# A nanobody on the helical face of an OmpA-like domain

The surface covered by this nanobody was one face of a helix and the strand beside it, in an OmpA-like domain-containing protein from an unclassified Acinetobacter. All structures here were predicted, and every verdict on binding was inferred from them without measurement.

Target sequence: MIPVNFRLNTQFSLNQAEQQIIDAVLKNRIIEFESGSAILAASGVQILDEMAVVLKRVRGKKVKILGHTDSSGDADKNIILSQQRADAVKTYLIHKNIPAESLSTEGLGSNKPVADNTTSEGRKKNRRIEFEVL

Starting nanobody: QVQLQESGGGLVQAGGSLRLSCAASGITGIVIAMAWYRQTPGKQRERIAIIFALGNKQYVDSVKGRFTISRDDAKNTMYLQMNSLIPEDTAVYYCNLAQQRGGEMERFWGRGTQVTVSS

A model of the two together, with the target as the first chain:
Amino acid sequence: MIPVNFRLNTQFSLNQAEQQIIDAVLKNRIIEFESGSAILAASGVQILDEMAVVLKRVRGKKVKILGHTDSSGDADKNIILSQQRADAVKTYLIHKNIPAESLSTEGLGSNKPVADNTTSEGRKKNRRIEFEVL
Amino acid sequence: QVQLQESGGGLVQAGGSLRLSCAASGITGIVIAMAWYRQTPGKQRERIAIIFALGNKQYVDSVKGRFTISRDDAKNTMYLQMNSLIPEDTAVYYCNLAQQRGGEMERFWGRGTQVTVSS
């Protein structure tokens, strides 16, 4: 039974525990790239090292890596950039011994904002990588 | 200079199929994506399918399950297989290629090919 004060997916999600573990690694941090590129910044690499440890614990699950941009610039170029960034994350995690078949990628460009694109702080929050347990 | 030549358009009855081709020449960088767009009169071009360098594909919902994008790297040719066509698919279809050259992403367009779906 779902309490009135929150919404859970009907899975009550079979993946909820795994998703919570993955979300805890991020804990409001952003995997950063060098400007306008798919080259991981040092802080992004550090987060991914922590994520790799956690992903080994959720074995048997598929994880989708979602790339996002802010709304600046050309929307079509942003789809391509976000896909390149998601792929760079996957490549890094494979080098950390995460099975390639457990990872998929999708570049979403600016289509799924989480913050106000008219502010610098909001744009920074939108330039993010998300992990979704499938 | 990158040049794109679309072919395979034409008139087809609803429920029919067409296969579009886009031959690319003059590539001077690394191809990072190729895409199909379409445009009806009075509307902006809409990207309907894209294939990335590593083979990932994306489609808009209106064509998912009916259209398939593919690429033949040896021929530098991209295809769009269009099945179960409906009159709403009537449009000019454009090929687009994105290449990375140095630090720049460059995008190129074909001239377009007309697809007309009659009821």
């Amino acid at each position: 039974m779902i309490p009135v004060n929150f919404r859970l997916n009907t899975q009550f999600s079979l993946n909820q525990a795994e998703q919570q573990i993955i979300d805890a690694v991020l804990k409001n941090r952003i995997i950063e790239f060098e400007s306008g590129s798919a080259i991981l910044a040092a802080s992004g690499v550090q987060i991914l090292d922590e994520m790799a440890v956690v992903l080994k614990r959720v074995r048997g699950k598929k994880v989708k890596i979602l790339g996002h941009t802010d709304s600046s610039g050309d929307a079509d170029k942003n789809i391509i950039l976000s896909q390149q960034r998601a792929d760079a994350v996957k490549t890094y995690l494979i080098h950390k011994n995460i099975p390639a078949e457990s990872l998929s990628t999708e570049g979403l460009g600016s289509n799924k904002p989480v913050a106000d694109n008219t502010t610098s702080e909001g744009r920074k929050k939108n330039r993010r990588i998300e992990f979704e347990v499938l | 200079q990158v040049q794109l030549q679309e072919s395979g358009g034409g008139l087809v009855q609803a429920g029919g199929s067409l296969r579009l081709s886009c031959a690319a020449s003059g590539i001077t960088g690394i191809v990072i994506a190729m895409a199909w767009y379409r445009q009806t009169p009075g509307k902006q071009r809409e990207r309907i399918a894209i294939i990335f360098a590593l083979g990932n594909k994306q489609y808009v919902d209106s064509v998912k399950g009916r259209f398939t994008i593919s690429r033949d790297d040896a021929k530098n040719t991209m295809y769009l297989q269009m099945n179960s066509l409906i009159p709403e698919d009537t449009a000019v279809y454009y090929c687009n290629l994105a290449q990375q050259r140095g630090g720049e992403m460059e995008r190129f367009w074909g001239r377009g090919t007309q697809v007309t779906v009659s009821s």

Numbering runs sequentially along each chain, without an antibody scheme. The target's helix presented charged Asp76 and Lys77, hydrophobic Ile79 and Ile80, and polar Gln83, Gln84 and Asp87, while Thr105 and Gly107 lay on the strand. Edits were made in the binder, each time starting from the best design so far.

## The charged end of the helix

The first design had valine in place of Ala33, which touched target Ile80; arginine in place of Asn56, which hydrogen-bonded to target Thr105; and leucine in place of Arg107, which formed salt bridges with target Asp74 and Asp76. It ranked far lower than the start. No reliable pose emerged, and the edits could not be judged separately.

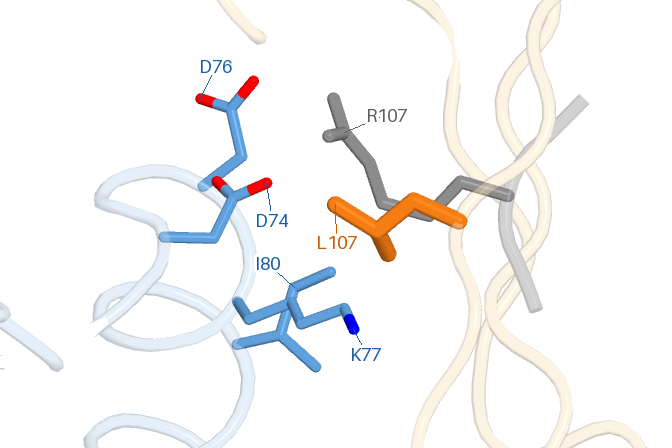
Leucine in place of binder Arg107 near target Asp74, Asp76, Lys77 and Ile80, with old side chains gray, new ones orange and target residues blue. Throughout, dashed lines are the polar contacts of just the one model drawn; the text goes by what most predictions agree on, which may be fewer bonds.

Next came methionine alone in place of Arg107, whose side chain also lay against target Asp76 and Lys77. The modelled interface improved, and the edit was kept. Methionine gave up the salt bridges but still touched both residues. Exposed salt bridges often barely repay the cost of shedding water, and a neutral chain may have sat more comfortably beside positive Lys77.

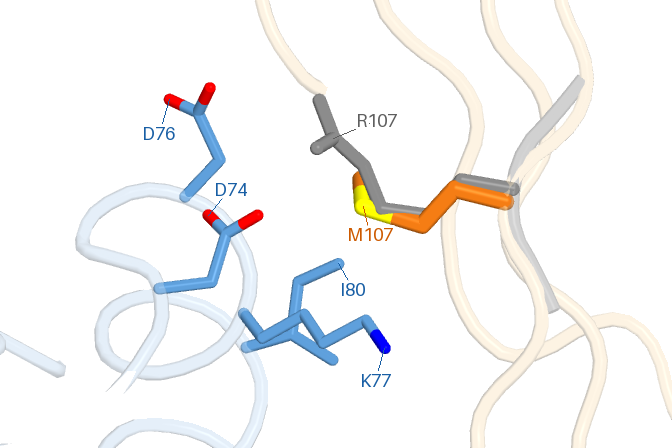
Methionine in place of binder Arg107, with target Asp74, Asp76, Lys77 and Ile80.

## The middle of the helix and its rim

Phenylalanine in place of Leu54, which rested on target Asp87, left the ranking about level and was not kept. The ring met the same aspartate, which presumably offered little to a larger hydrophobic group.

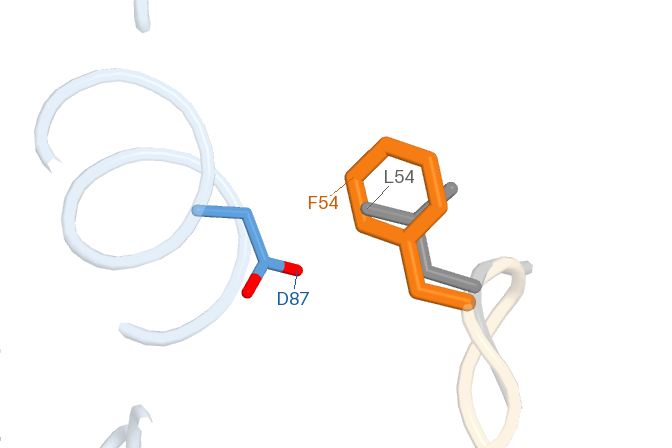
Phenylalanine in place of binder Leu54, beside target Asp87.

Another design put leucine in place of Ile32, a neighbor of target Ile80, with serine in place of Ala53 and threonine in place of Lys57, neither of which had a steady target contact. By the model it was more likely to bind, and all three edits were carried forward. Leu32 reached target Gln84 as well as Ile80, while Ser53 and Thr57 made no lasting contact. Leucine's different branching may have fitted the helix better, though it was not tested alone.

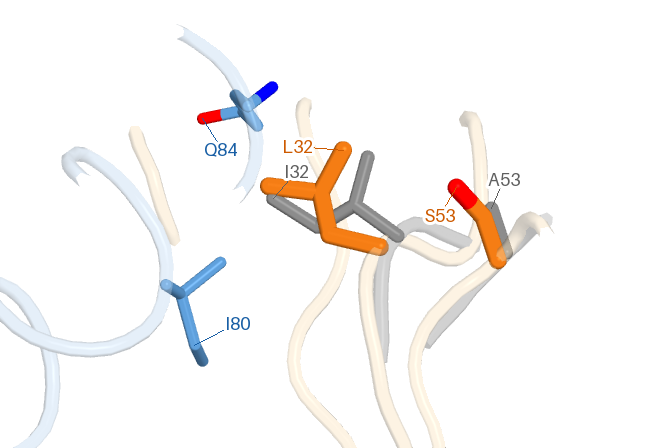
Leucine in place of binder Ile32 and serine in place of Ala53, with target Ile80 and Gln84.

With tyrosine in place of Phe52, whose ring lay against target Ile79, Ile80 and Gln83, the modelled interface deteriorated. Tyrosine lost Ile79, and binder Gln58 traded its hydrogen bond to the target's Gly107 backbone for contact with Glu106. The added hydroxyl probably suited this hydrophobic spot poorly.

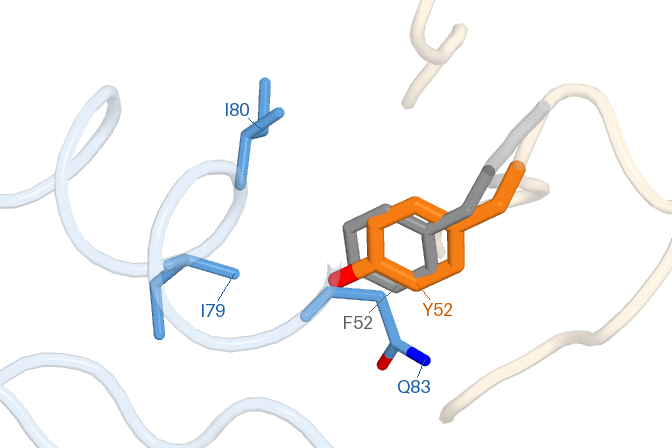
Tyrosine in place of binder Phe52, with target Ile79, Ile80 and Gln83.

Phenylalanine in place of Leu32 (on target Ile80 and Gln84) was combined with asparagine in place of Phe52 (on Ile79, Ile80 and Gln83) and tyrosine in place of Leu54 (on Asp87). This design ranked lower. The pose shifted: Asn52 hydrogen-bonded to target Asp87, and Tyr54 spread toward Thr91. Binder Ala33, Tyr37 and Arg47 lost their packing against Ile80, Asp76 and Ile79, respectively. New hydrogen bonds apparently could not make up for the lost fit.

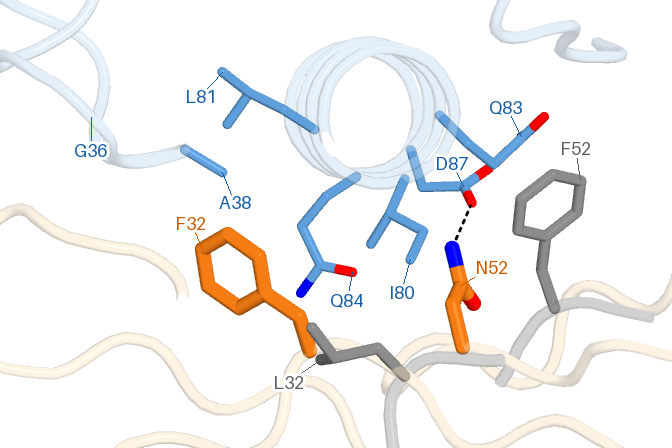
Phenylalanine in place of binder Leu32 and asparagine in place of Phe52, near target Ile80, Gln83, Gln84 and Asp87.

## Across the helix to the strand

The next design carried leucine in place of Phe52, the ring on the target's isoleucines; histidine in place of Asn56, hydrogen-bonded to target Thr105; and isoleucine in place of Met107, against target Lys77. The model found it far less likely to bind. Without a dependable pose, contacts could not explain why.

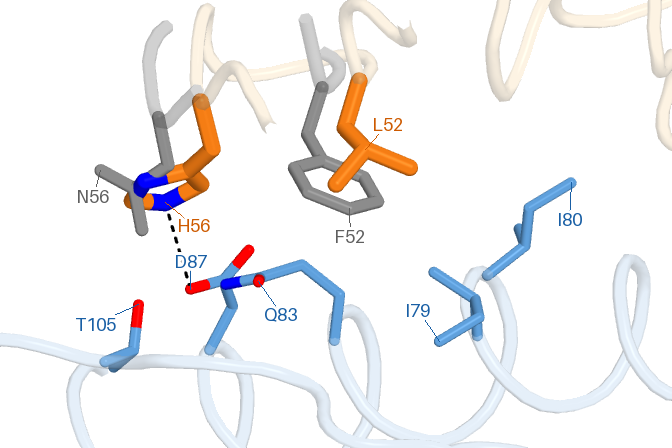
Histidine in place of binder Asn56 and leucine in place of Phe52, near target Ile79, Ile80, Gln83 and Thr105.

Tyrosine in place of Leu32 and histidine in place of Phe52, both neighbors of target Ile80, came with lysine in place of Gln58, which bonded to the target's Gly107 backbone. The modelled interface deteriorated sharply. In a shifted pose, Tyr32 hydrogen-bonded to the backbone of target Ala38, and Lys58 formed a salt bridge with target Glu106. However, His52 and binder Arg47 lost Ile79, again suggesting that polar gains did not replace packing.

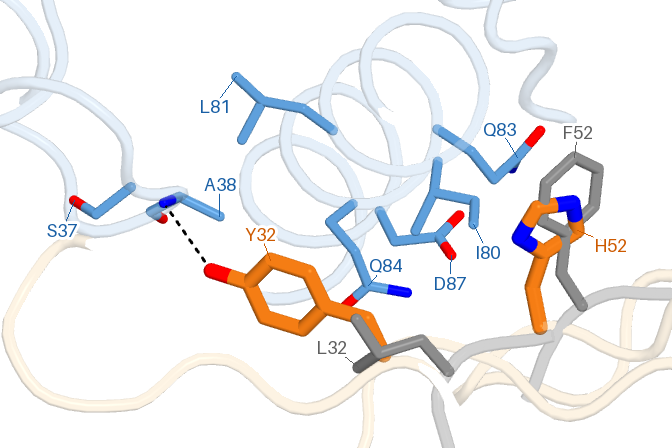
Tyrosine in place of binder Leu32 and histidine in place of Phe52, near target Ala38, Ile80, Gln83 and Gln84.

Methionine in place of Leu54, beside target Asp87, made no real difference to the ranking and was set aside. It kept the same contact, as phenylalanine had, suggesting a tolerant position at the rim.

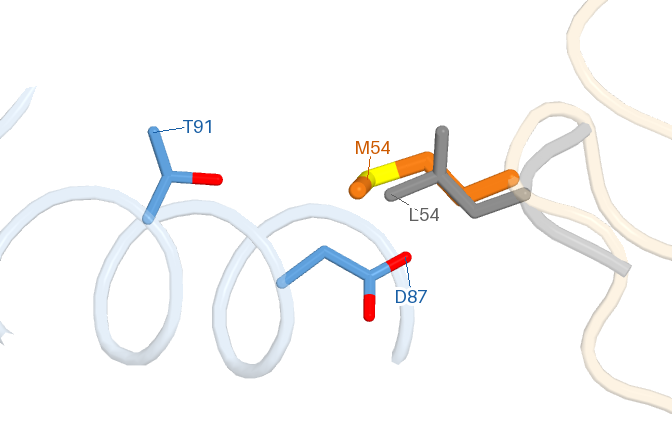
Methionine in place of binder Leu54, with target Asp87 and Thr91.

## CDR3 and its neighbors around Ile80

Leucine went in place of Ala98, which only grazed target Ile80. The design fell far below the best design so far and had no trustworthy pose. What looked like a gap was probably too tight for a larger side chain.

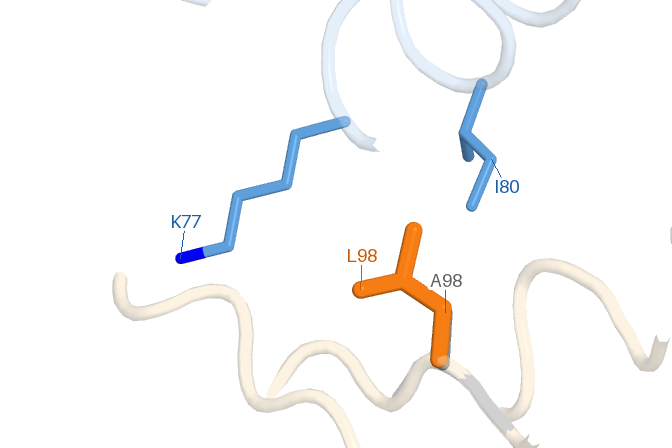
Leucine in place of binder Ala98, laid onto the earlier design's pose near target Lys77 and Ile80.

Tyrosine in place of Leu32 (on target Ile80 and Gln84) was then joined by leucine in place of Asn56 (bonded to target Thr105) and tryptophan in place of Met105 (on target Lys77 and Ile80). Binding became far less likely, by the model, and no convincing pose formed. Crowding around Ile80 was one possible cause.

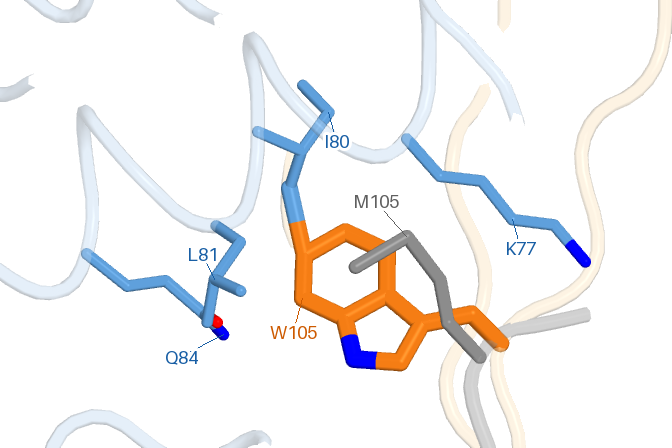
Tryptophan in place of binder Met105, with target Lys77, Ile80, Leu81 and Gln84.

A further design had methionine in place of Leu54 (on target Asp87), serine in place of Asn56 (bonded to target Thr105) and phenylalanine in place of Met107 (on target Lys77). It ranked higher and became the best design so far. Phe107 covered target Asp76, Lys77 and Ile80, whereas Ser56 merely brushed Gln83 and Thr105. Met54 still met Asp87 and had changed little alone. The ring's wider coverage plausibly helped, but its effect was not separated from serine's.

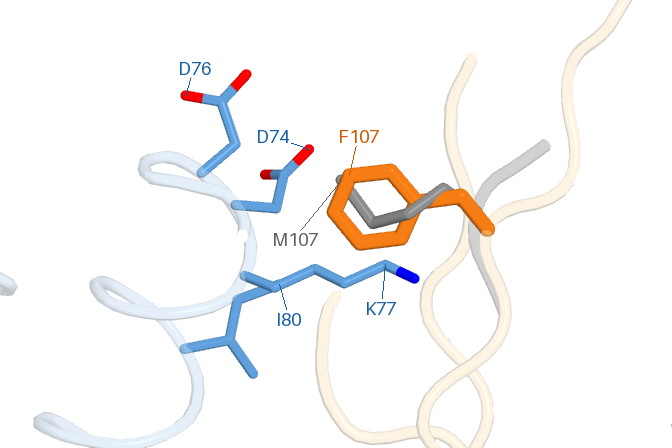
Phenylalanine in place of binder Met107, with target Asp74, Asp76, Lys77 and Ile80.

## The patch formed by Ile79 and Ile80

Leucine in place of Phe52, which spanned target Ile79, Ile80 and Gln83, was now tried alone. The ranking dropped steeply. Leucine missed Ile79, although binder Arg47 gained a hydrogen bond to the target's Asp76 backbone. Hydrophobicity evidently needed the ring's reach and shape as well.

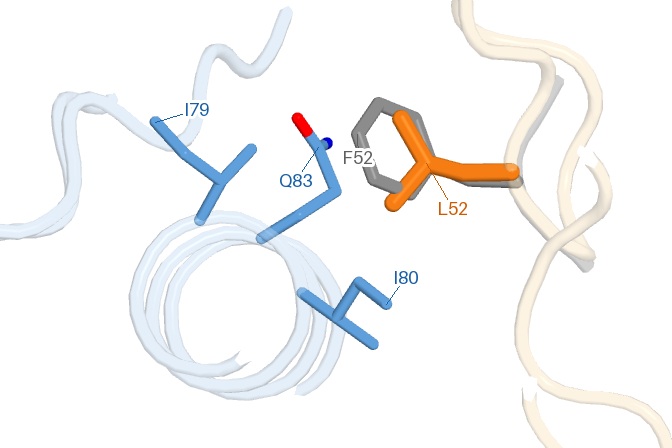
Leucine in place of binder Phe52, with target Ile79, Ile80 and Gln83.

Isoleucine in place of Leu32, glycine in place of Ala33 and tryptophan in place of Phe52 altered three neighbors of target Ile80. This design was far less likely to bind, by the model, and found no credible pose. Tryptophan may have been too large, or glycine may have left a cavity.

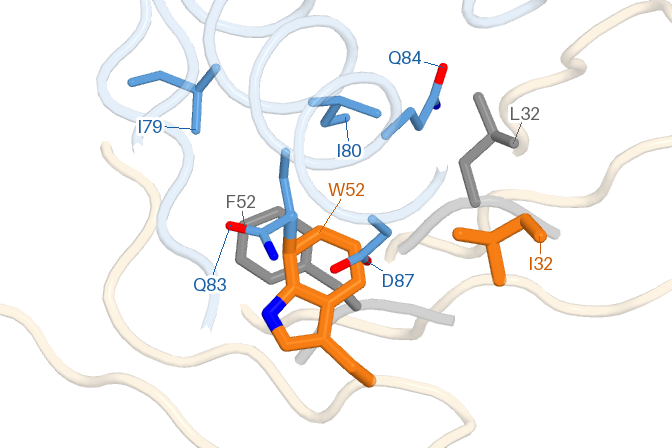
Tryptophan in place of binder Phe52 and isoleucine in place of Leu32, along target Ile79, Ile80, Gln83, Gln84 and Asp87.

When arginine stood in place of Phe52, the cover for the target's isoleucines, the design ranked much lower. No reliable pose remained, probably because a flexible, charged chain was a poor partner for this patch.

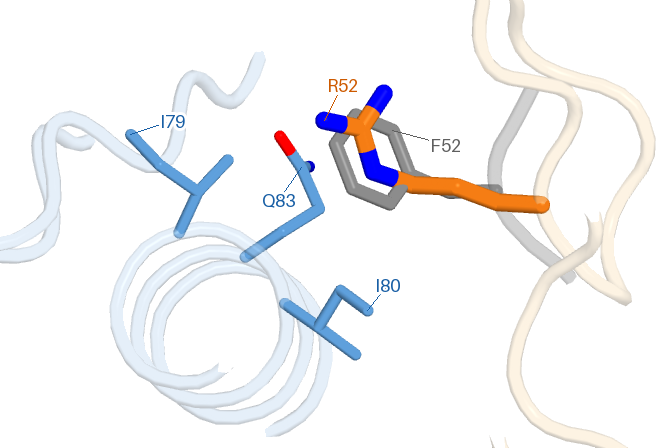
Arginine in place of binder Phe52, with target Ile79, Ile80 and Gln83.

Lysine in place of Ser56 (just reaching target Gln83 and Thr105) was paired with threonine in place of Ala98 (grazing Ile80) and tyrosine in place of Phe107 (on Asp76, Lys77 and Ile80). The modelled interface deteriorated greatly. Lys56 bonded to the target's Thr105 backbone and Thr98 pressed on Ile80, but Tyr107 retained only Lys77. Crowding at position 98 or lost coverage at 107 could have been responsible.

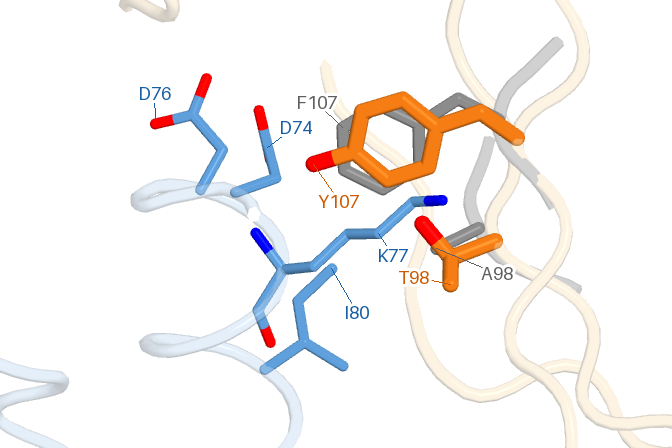
Tyrosine in place of binder Phe107 and threonine in place of Ala98, with target Asp74, Asp76, Lys77 and Ile80.

## What the surface asks of a binder

The best design overall carried Leu32, Ser53, Met54, Ser56, Thr57 and Phe107. It ranked far higher than the start, with a confidently predicted interface.

Final nanobody: QVQLQESGGGLVQAGGSLRLSCAASGITGIVLAMAWYRQTPGKQRERIAIIFSMGSTQYVDSVKGRFTISRDDAKNTMYLQMNSLIPEDTAVYYCNLAQQRGGEMEFFWGRGTQVTVSS

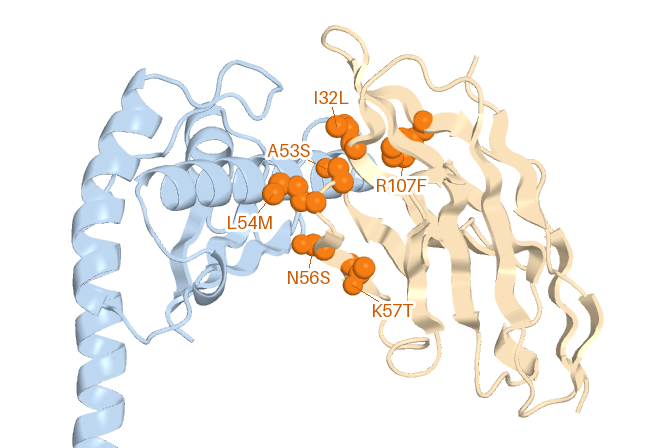
The final complex, with the target pale blue, the binder pale orange and side chains differing from the start as orange spheres.

The predictions favored a close hydrophobic enclosure of target Ile80 by binder Leu32, Ala33, Ile50, Phe52, Met105 and Phe107. Position 52 called for phenylalanine, which also reached Ile79. At 107, methionine was preferred to arginine, and phenylalanine featured in the best design. Position 98 favored staying small, while 54 accepted several hydrophobic side chains.

Polar contacts framed this core: binder Tyr37 and Arg47 held target Asp76, and Gln58 bonded to the target's Gly107 backbone, though none was edited alone. The predictions argued against replacing Phe52, adding bulk at 98, or trading packing on the two isoleucines for extra hydrogen bonds and salt bridges.